Q: The target is a FAS1 domain-containing protein from Burkholderiales, with this sequence: MKTHSLPALLFAATLALSAGTANASDLVDTADTSGGFKMFLASVKAAGMTDSLRHQGPFTVFAPSDEAFAKLPEGEVESLMKDKAKLARMLSRHIVPGKLLVAEVKPGPVKTIQGDSIKLTSDNGMITVDGARVTQSDLKADNGVIQVIDKVILP

The starting minibinder is: MSRRREFRAMWEGMSEALGMSIDDLIEFYRLRVRRLRRRGREREAEYYEDLVEYLEEERRRRRRRRRR

Computed backbone of the complex, before any changes:
Amino acid sequence: MKTHSLPALLFAATLALSAGTANASDLVDTADTSGGFKMFLASVKAAGMTDSLRHQGPFTVFAPSDEAFAKLPEGEVESLMKDKAKLARMLSRHIVPGKLLVAEVKPGPVKTIQGDSIKLTSDNGMITVDGARVTQSDLKADNGVIQVIDKVILP
Amino acid sequence: MSRRREFRAMWEGMSEALGMSIDDLIEFYRLRVRRLRRRGREREAEYYEDLVEYLEEERRRRRRRRRR
Repeated sequence: MKTHSLPALLFAATLALSAGTANASDLVDTADTSGGFKMFLASVKAAGMTDSLRHQGPFTVFAPSDEAFAKLPEGEVESLMKDKAKLARMLSRHIVPGKLLVAEVKPGPVKTIQGDSIKLTSDNGMITVDGARVTQSDLKADNGVIQVIDKVILP
Repeated sequence: MSRRREFRAMWEGMSEALGMSIDDLIEFYRLRVRRLRRRGREREAEYYEDLVEYLEEERRRRRRRRRR
């Protein structure tokens, strides 16, 4: 095992490292690499939506930052965690089919992946989504785009 | 219930529901403390500071157990 297995072990180790990178530029990877979306990504995982954001689309994700989650009233985060269906409904309001770059935003209603509407505004170059301000725009992924927002969108 | 029992229930519930590490939860509650202090809400900030201290103590406890 020692002498003639050394090249095979190196190939196996290389293969294992490669197997760990199954879609390095998807929406989940892009949010994770950007940093500051730990609550959002944890919520996506808890709601069972991770595979959809990795493999489906294209989507526009209005991703609340961790600071946006910190603005939620005491008990609201805990309430969402108790009810996975409520969590999934809340998260679905943050996801729109298609790639909406900020230069292409038209004011007015847009349908979410759940089929209900959220309202986009553009006021002096400032974009809002149901009253949440876009603070960082056009974080591009292979299967969509992330628009960072400063509040969680509640149903 | 006692403050420490409440904190344990909250931490365990959040960890189970979200799968977040204890480090990630410490960072999240530190953001809440900072926000509350900027808004002059000191009593609420102190509550979450106590929670952060509890979690830091729990993190130290878990690190010692892994080194055995």

A: All structures and binding outcomes here are computed predictions, with no assay behind them.

Q: How does the first candidate, D24K in the binder's second helix, fare?

A: It comes out behind the starting design in the prediction. Binder Asp24 packs against target Lys38 and forms a salt bridge with it, whereas the mutant has no reliable pose. Putting one positive charge opposite another probably turns attraction into repulsion.

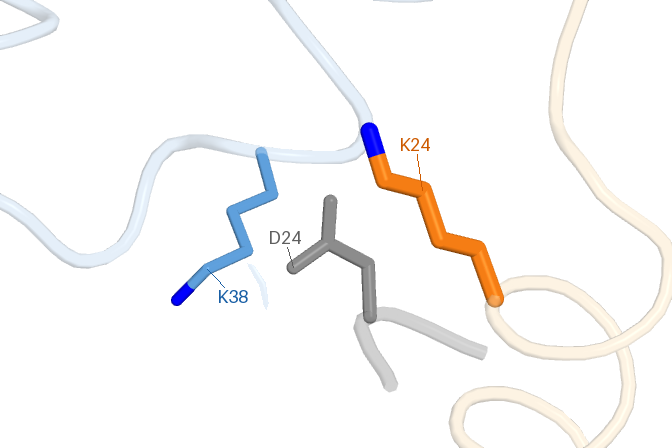
D24K beside target Lys38, with the old side chain gray, the new one orange and target residues blue. These views use one predicted model apiece and draw its polar contacts as dashes; the discussion ignores those that don't recur across predictions.

Q: What about F28M, one turn along?

A: Computed binding goes down. The binder's Phe28 rests on target Met39, Phe69 and Ala70, and with methionine the complex cannot be placed confidently. A flexible chain may fill this hydrophobic patch less well than a flat ring.

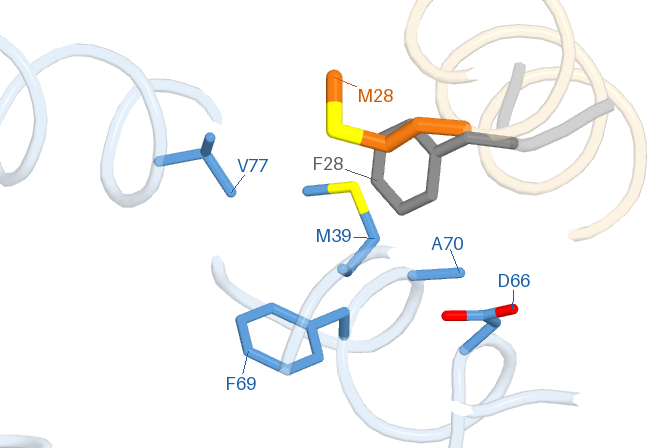
F28M with target Met39, Phe69 and Ala70.

Q: And F28W together with L31E?

A: The pair ranks lower, with no dependable pose. Binder Leu31 lies against target Asp66 and Glu67, so glutamate there could be repelled, but the larger ring at 28 might also be responsible.

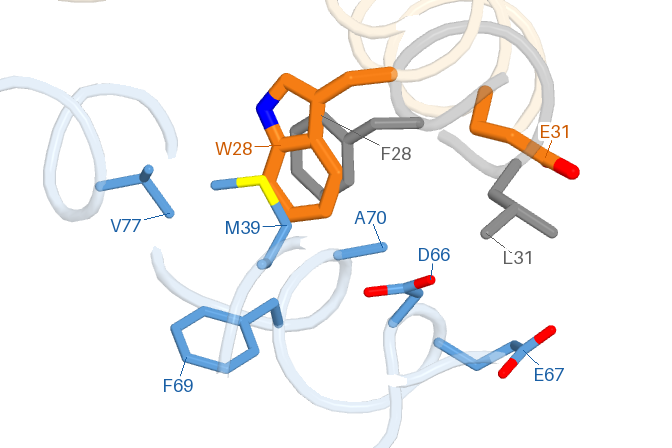
F28W and L31E with target Met39, Asp66, Glu67 and Phe69.

Q: What does E44A do in the third helix?

A: It is predicted to improve binding and becomes the incumbent. Binder Glu44 sits close to target Glu74, while alanine makes no lasting contact. The gain likely comes from removing repulsion between the acids.

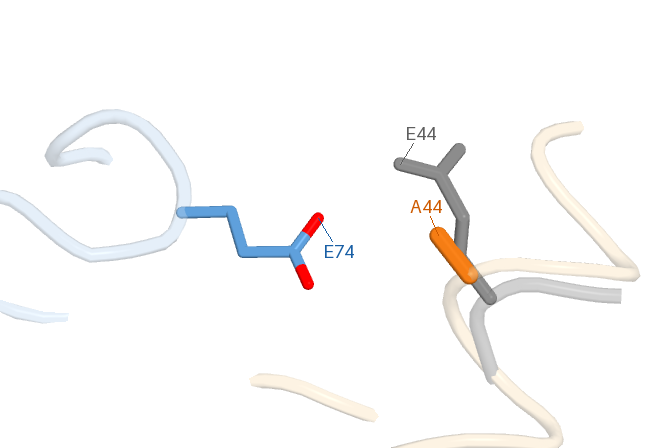
E44A near target Glu74.

Q: Suppose F28W is paired with Y48L?

A: That candidate comes out behind in the prediction. Tryptophan keeps the phenylalanine's contacts, reaches target Val77 and Asp66, and hydrogen-bonds to the latter's backbone. Leucine, however, loses the packing of binder Tyr48 on target Glu74. Either mutation could account for the decline.

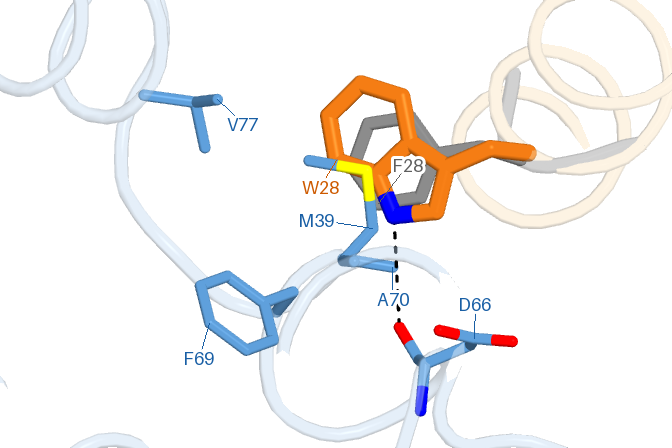
F28W with target Met39, Asp66, Phe69, Ala70 and Val77.

Q: How about shortening an acid with E27D?

A: Computed binding is about level, so the incumbent stays. Binder Glu27 forms a salt bridge with target Lys38 that the shorter aspartate does not maintain. That bridge seems dispensable, perhaps because binder Asp24 pairs with the same lysine.

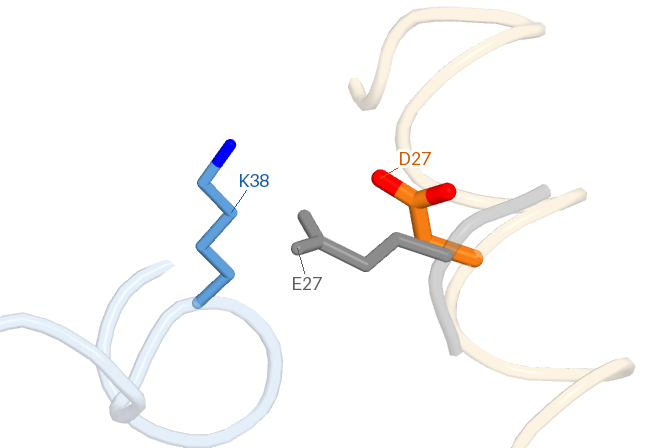
E27D near target Lys38.

Q: And M14L in the first helix?

A: It ranks about the same and is not kept. Binder Met14 touches target Val77 and Glu78, while leucine touches Glu78 and Met81. Binder Leu18 also loses target Met39, and binder Leu31 loses target Glu67. The packing shifts without evident benefit.

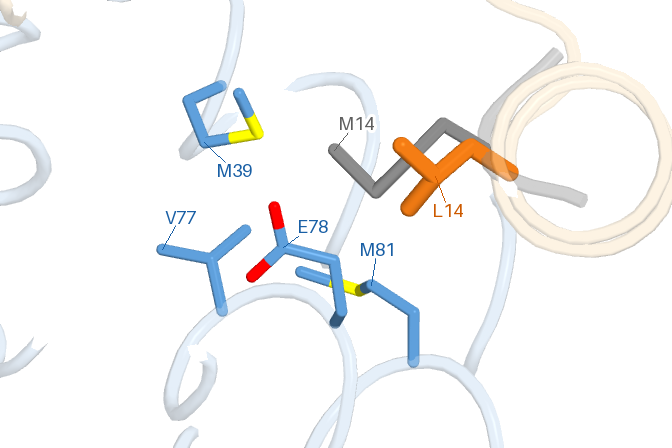
M14L with target Val77, Glu78 and Met81.

Q: What does F28M do now that E44A is in place?

A: It is predicted to weaken binding sharply. Again, no trustworthy pose replaces the ring's fit against target Met39, Phe69 and Ala70. Hydrophobicity alone appears insufficient here.

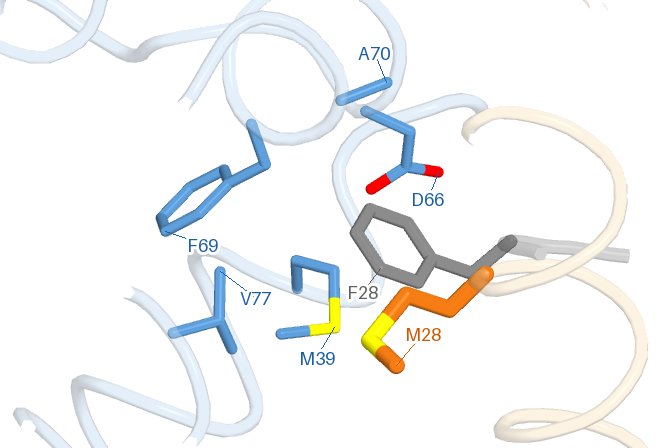
F28M with target Met39, Phe69, Ala70 and Val77.

Q: What happens with E27V plus L31E?

A: Computed binding goes down steeply, and the pose is uncertain. Valine cannot form the salt bridge to target Lys38, and glutamate brings negative charge toward target Asp66 and Glu67. Since E27D gives up that bridge harmlessly, L31E is the likelier cause, though it is not isolated.

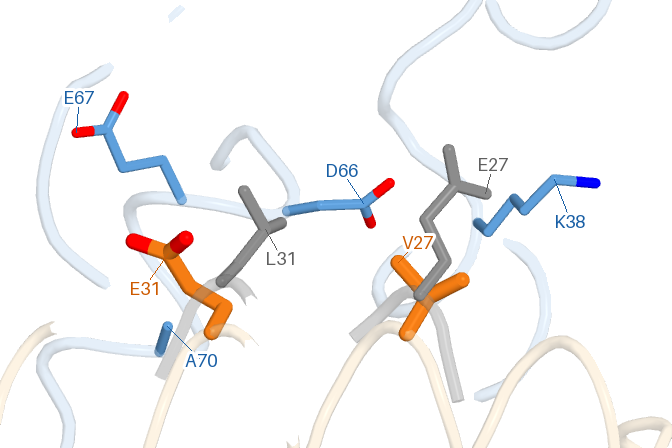
E27V and L31E with target Lys38, Asp66 and Glu67.

Q: And L18I with L31K?

A: This candidate ranks far lower and has no reliable pose. Binder Leu18 nestles against target Met39, Ala42 and Met81, where isoleucine's branching near the backbone may fit poorly. Lysine at 31 could complement the target's nearby acids, but might sacrifice leucine's packing. Their effects cannot be separated.

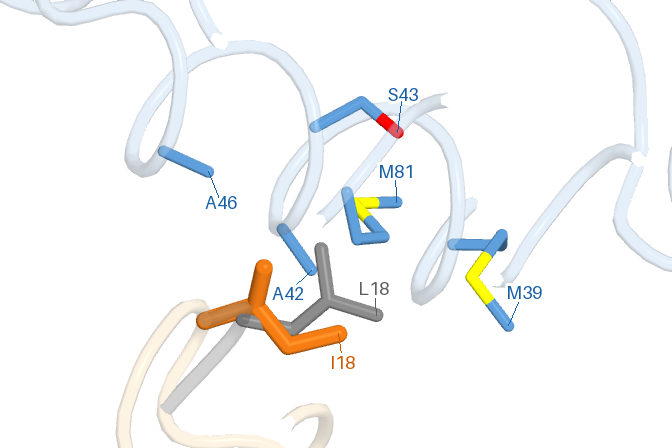
L18I with target Met39, Ala42 and Met81.

Q: How does A17D with F28L compare?

A: The prediction puts it far behind, without a settled pose. Binder Ala17 touches target Met81, an unpromising neighbour for a charged aspartate, and leucine removes the ring lying on target Met39, Phe69 and Ala70. Either or both could matter.

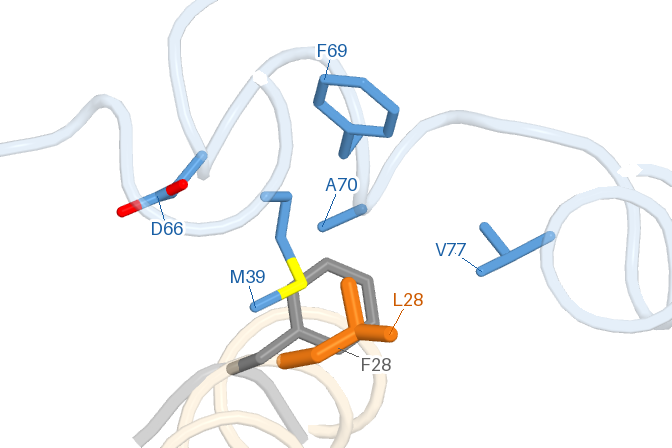
F28L with target Met39, Phe69 and Ala70.

Q: What about A9E and R38E?

A: Together they are predicted to strengthen binding, and both join the incumbent. Neither binder position touches the target steadily, before or after. Elsewhere, binder Met14 gains target Met81 and binder Phe28 gains target Val77. The effect may be indirect, perhaps through easing the binder's excess positive charge.

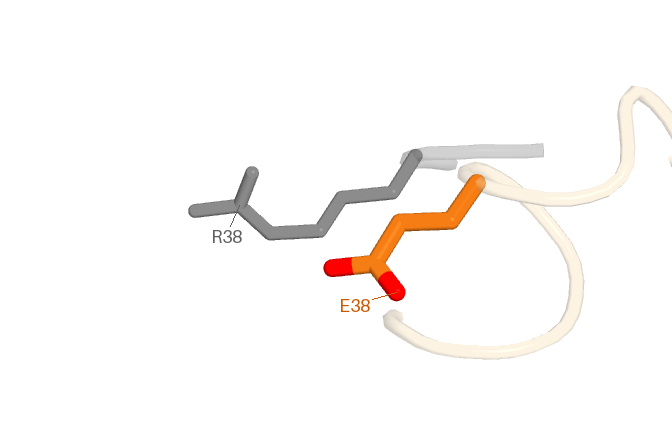
R38E, with no target residue close enough to draw.

Q: And G13S with R35S?

A: Computed binding goes up, making this the incumbent. Binder position 13 stays clear of the target. Binder Arg35 packs on target Ala70, while serine only grazes Ala70 and Lys71. The newly gained contacts of binder Met14 and Phe28 disappear, as does that of binder Met10 with target Glu78, so packing does not explain the gain. Replacing glycine may steady the helix, or removing arginine may ease repulsion near target Lys71.

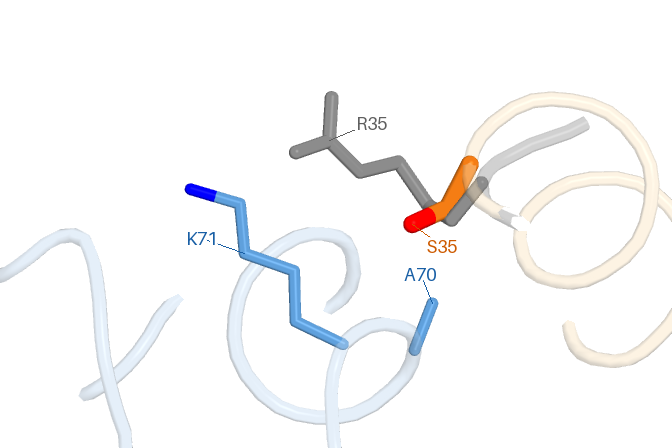
R35S with target Ala70 and Lys71.

Q: Does S15A matter?

A: Predicted binding is essentially unchanged, and the binder keeps Ser15. Neither side chain holds a contact with the target.

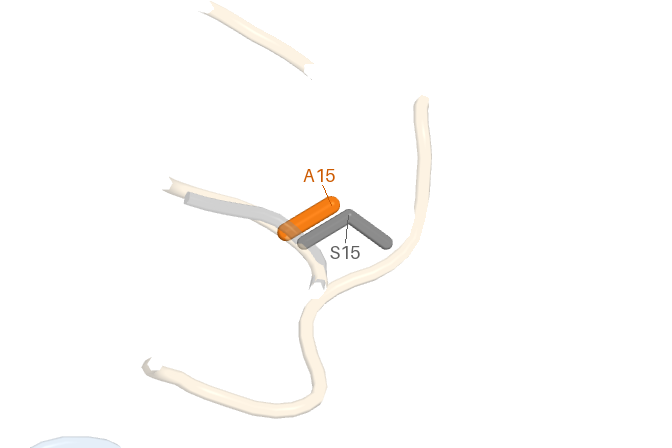
S15A, with no target residue near enough to show.

Q: What comes of F28E with A44E?

A: They are predicted to impair binding severely. Glutamate at 28 still touches target Met39 and hydrogen-bonds to the backbone of Ala70, but it loses Phe69 and lies against the like-charged Asp66. Glutamate at 44 again approaches target Glu74, undoing a mutation that helps on its own. Both plausibly contribute.

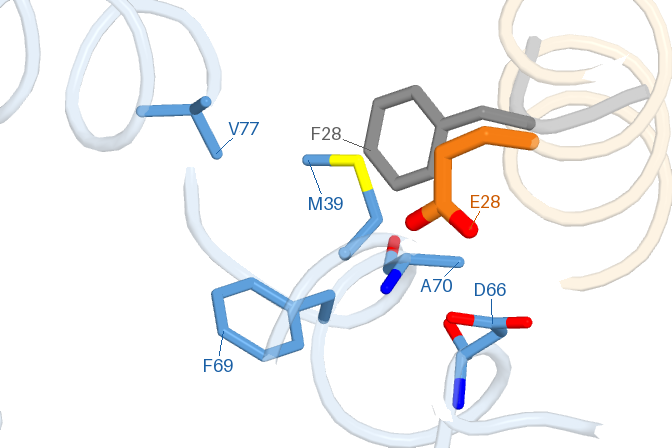
F28E with target Met39, Asp66, Phe69 and Ala70.

Q: And M14W with Y29R?

A: The candidate ranks much lower. Tryptophan keeps target Val77 and trades Glu78 for Met39 and Met81. Arginine swaps binder Tyr29's hydrogen bond to target Glu78 for a salt bridge with Glu74, which also gains a salt bridge from binder Arg32 and a hydrogen bond from binder Tyr48. These additions do not explain the drop, though tryptophan's bulk or the lost contacts with Glu78 might.

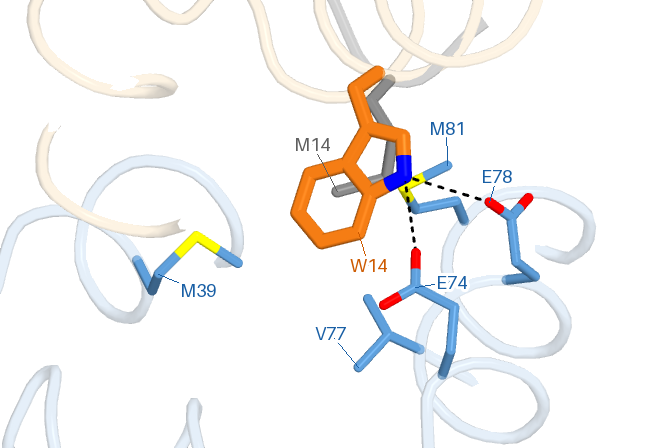
M14W with target Met39, Val77, Glu78 and Met81.

Q: How does R32V fare?

A: It comes out ahead in the prediction and takes over as incumbent. Binder Arg32's salt bridge with target Glu78 gives way to valine packing on target Ala70. Binder Met10 regains target Glu78, binder Phe28 regains target Val77, and binder Met14 shifts from target Val77 to Met81. A compact hydrophobic side chain may let the surfaces fit more snugly, outweighing the lost bridge.

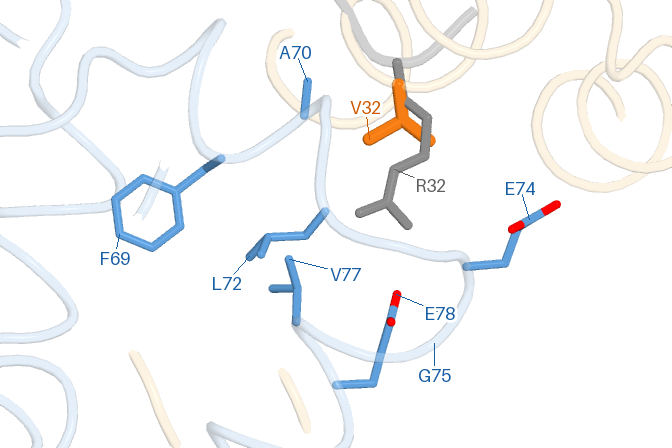
R32V with target Ala70, Val77 and Glu78.

Q: What about I22V?

A: It ranks roughly level, so the binder retains Ile22. With either side chain, this position has no persistent contact with the target.

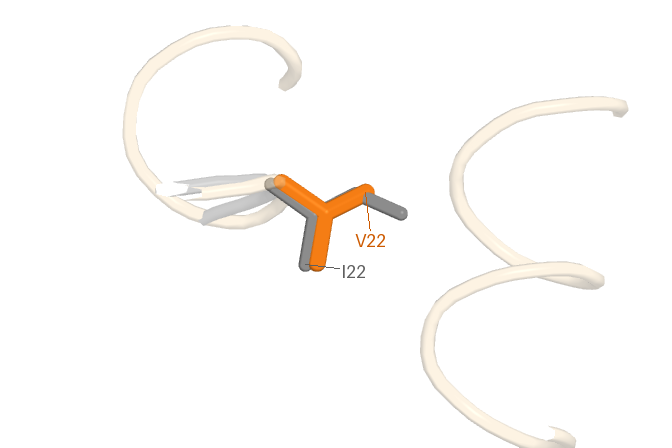
I22V, with no target residue close enough to appear.

Q: And D24R?

A: Computed binding goes down a long way. Arginine still packs against target Lys38 but cannot replace Asp24's salt bridge. Binder Glu27 loses its own bridge to that lysine, and binder Leu31 loses target Glu67. As with D24K, positive charge seems unwelcome here.

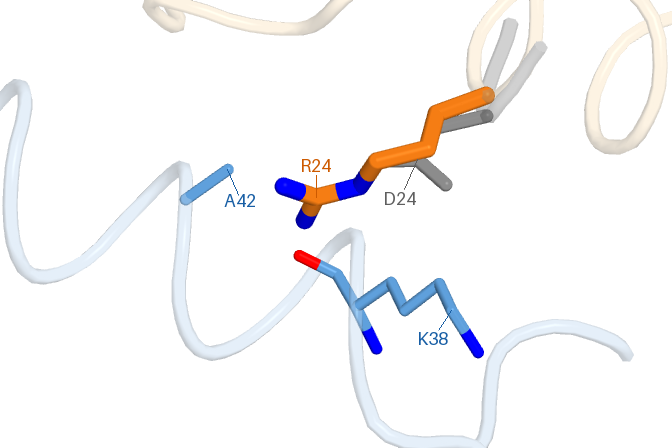
D24R with target Lys38 and Ala42.

Q: Which design is best overall?

A: The incumbent carrying A9E, G13S, R32V, R35S, R38E and E44A ranks far higher than the start, with a confidently predicted interface. Its sequence is: MSRRREFREMWESMSEALGMSIDDLIEFYRLVVRSLRERGRERAAEYYEDLVEYLEEERRRRRRRRRR

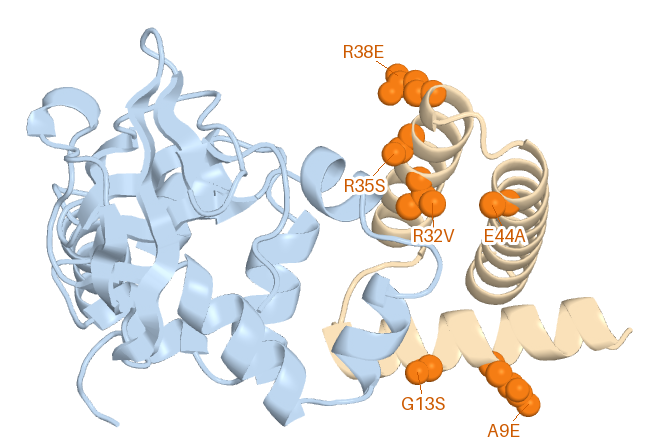
The final complex, with the target pale blue, the binder pale orange and side chains that differ from the start as orange spheres.

Q: What does this target want from a binder?

A: The predictions favor a hydrophobic centre, with binder Phe28 on target Met39, Phe69, Ala70 and Val77, and a compact valine at 32 against target Ala70. Binder Met14, Ala17, Leu18 and Met20 extend that surface across target Met39, Ala42 and Met81, with leucine tolerated at 14. Every candidate replacing Phe28 or Leu31 ranks lower, although only F28M is tested alone.

Around the edge, they favor an acid at binder position 24 facing target Lys38, while the bridge from 27 appears optional. A small neutral residue suits binder position 44, where Ala44 packs on target Glu74 in the final model, beside binder Leu36, Tyr48 and a salt bridge from binder Arg41. Binder Tyr29 hydrogen-bonds to target Glu78, and binder Ser35 and Arg39 to the target backbone at Ala70 and Lys71, though none of these bonds is tested separately.

The predictions argue against positive charge at binder position 24, an acid at 44, and giving up the phenylalanine at 28. Extra salt bridges alone are no guarantee of stronger predicted binding.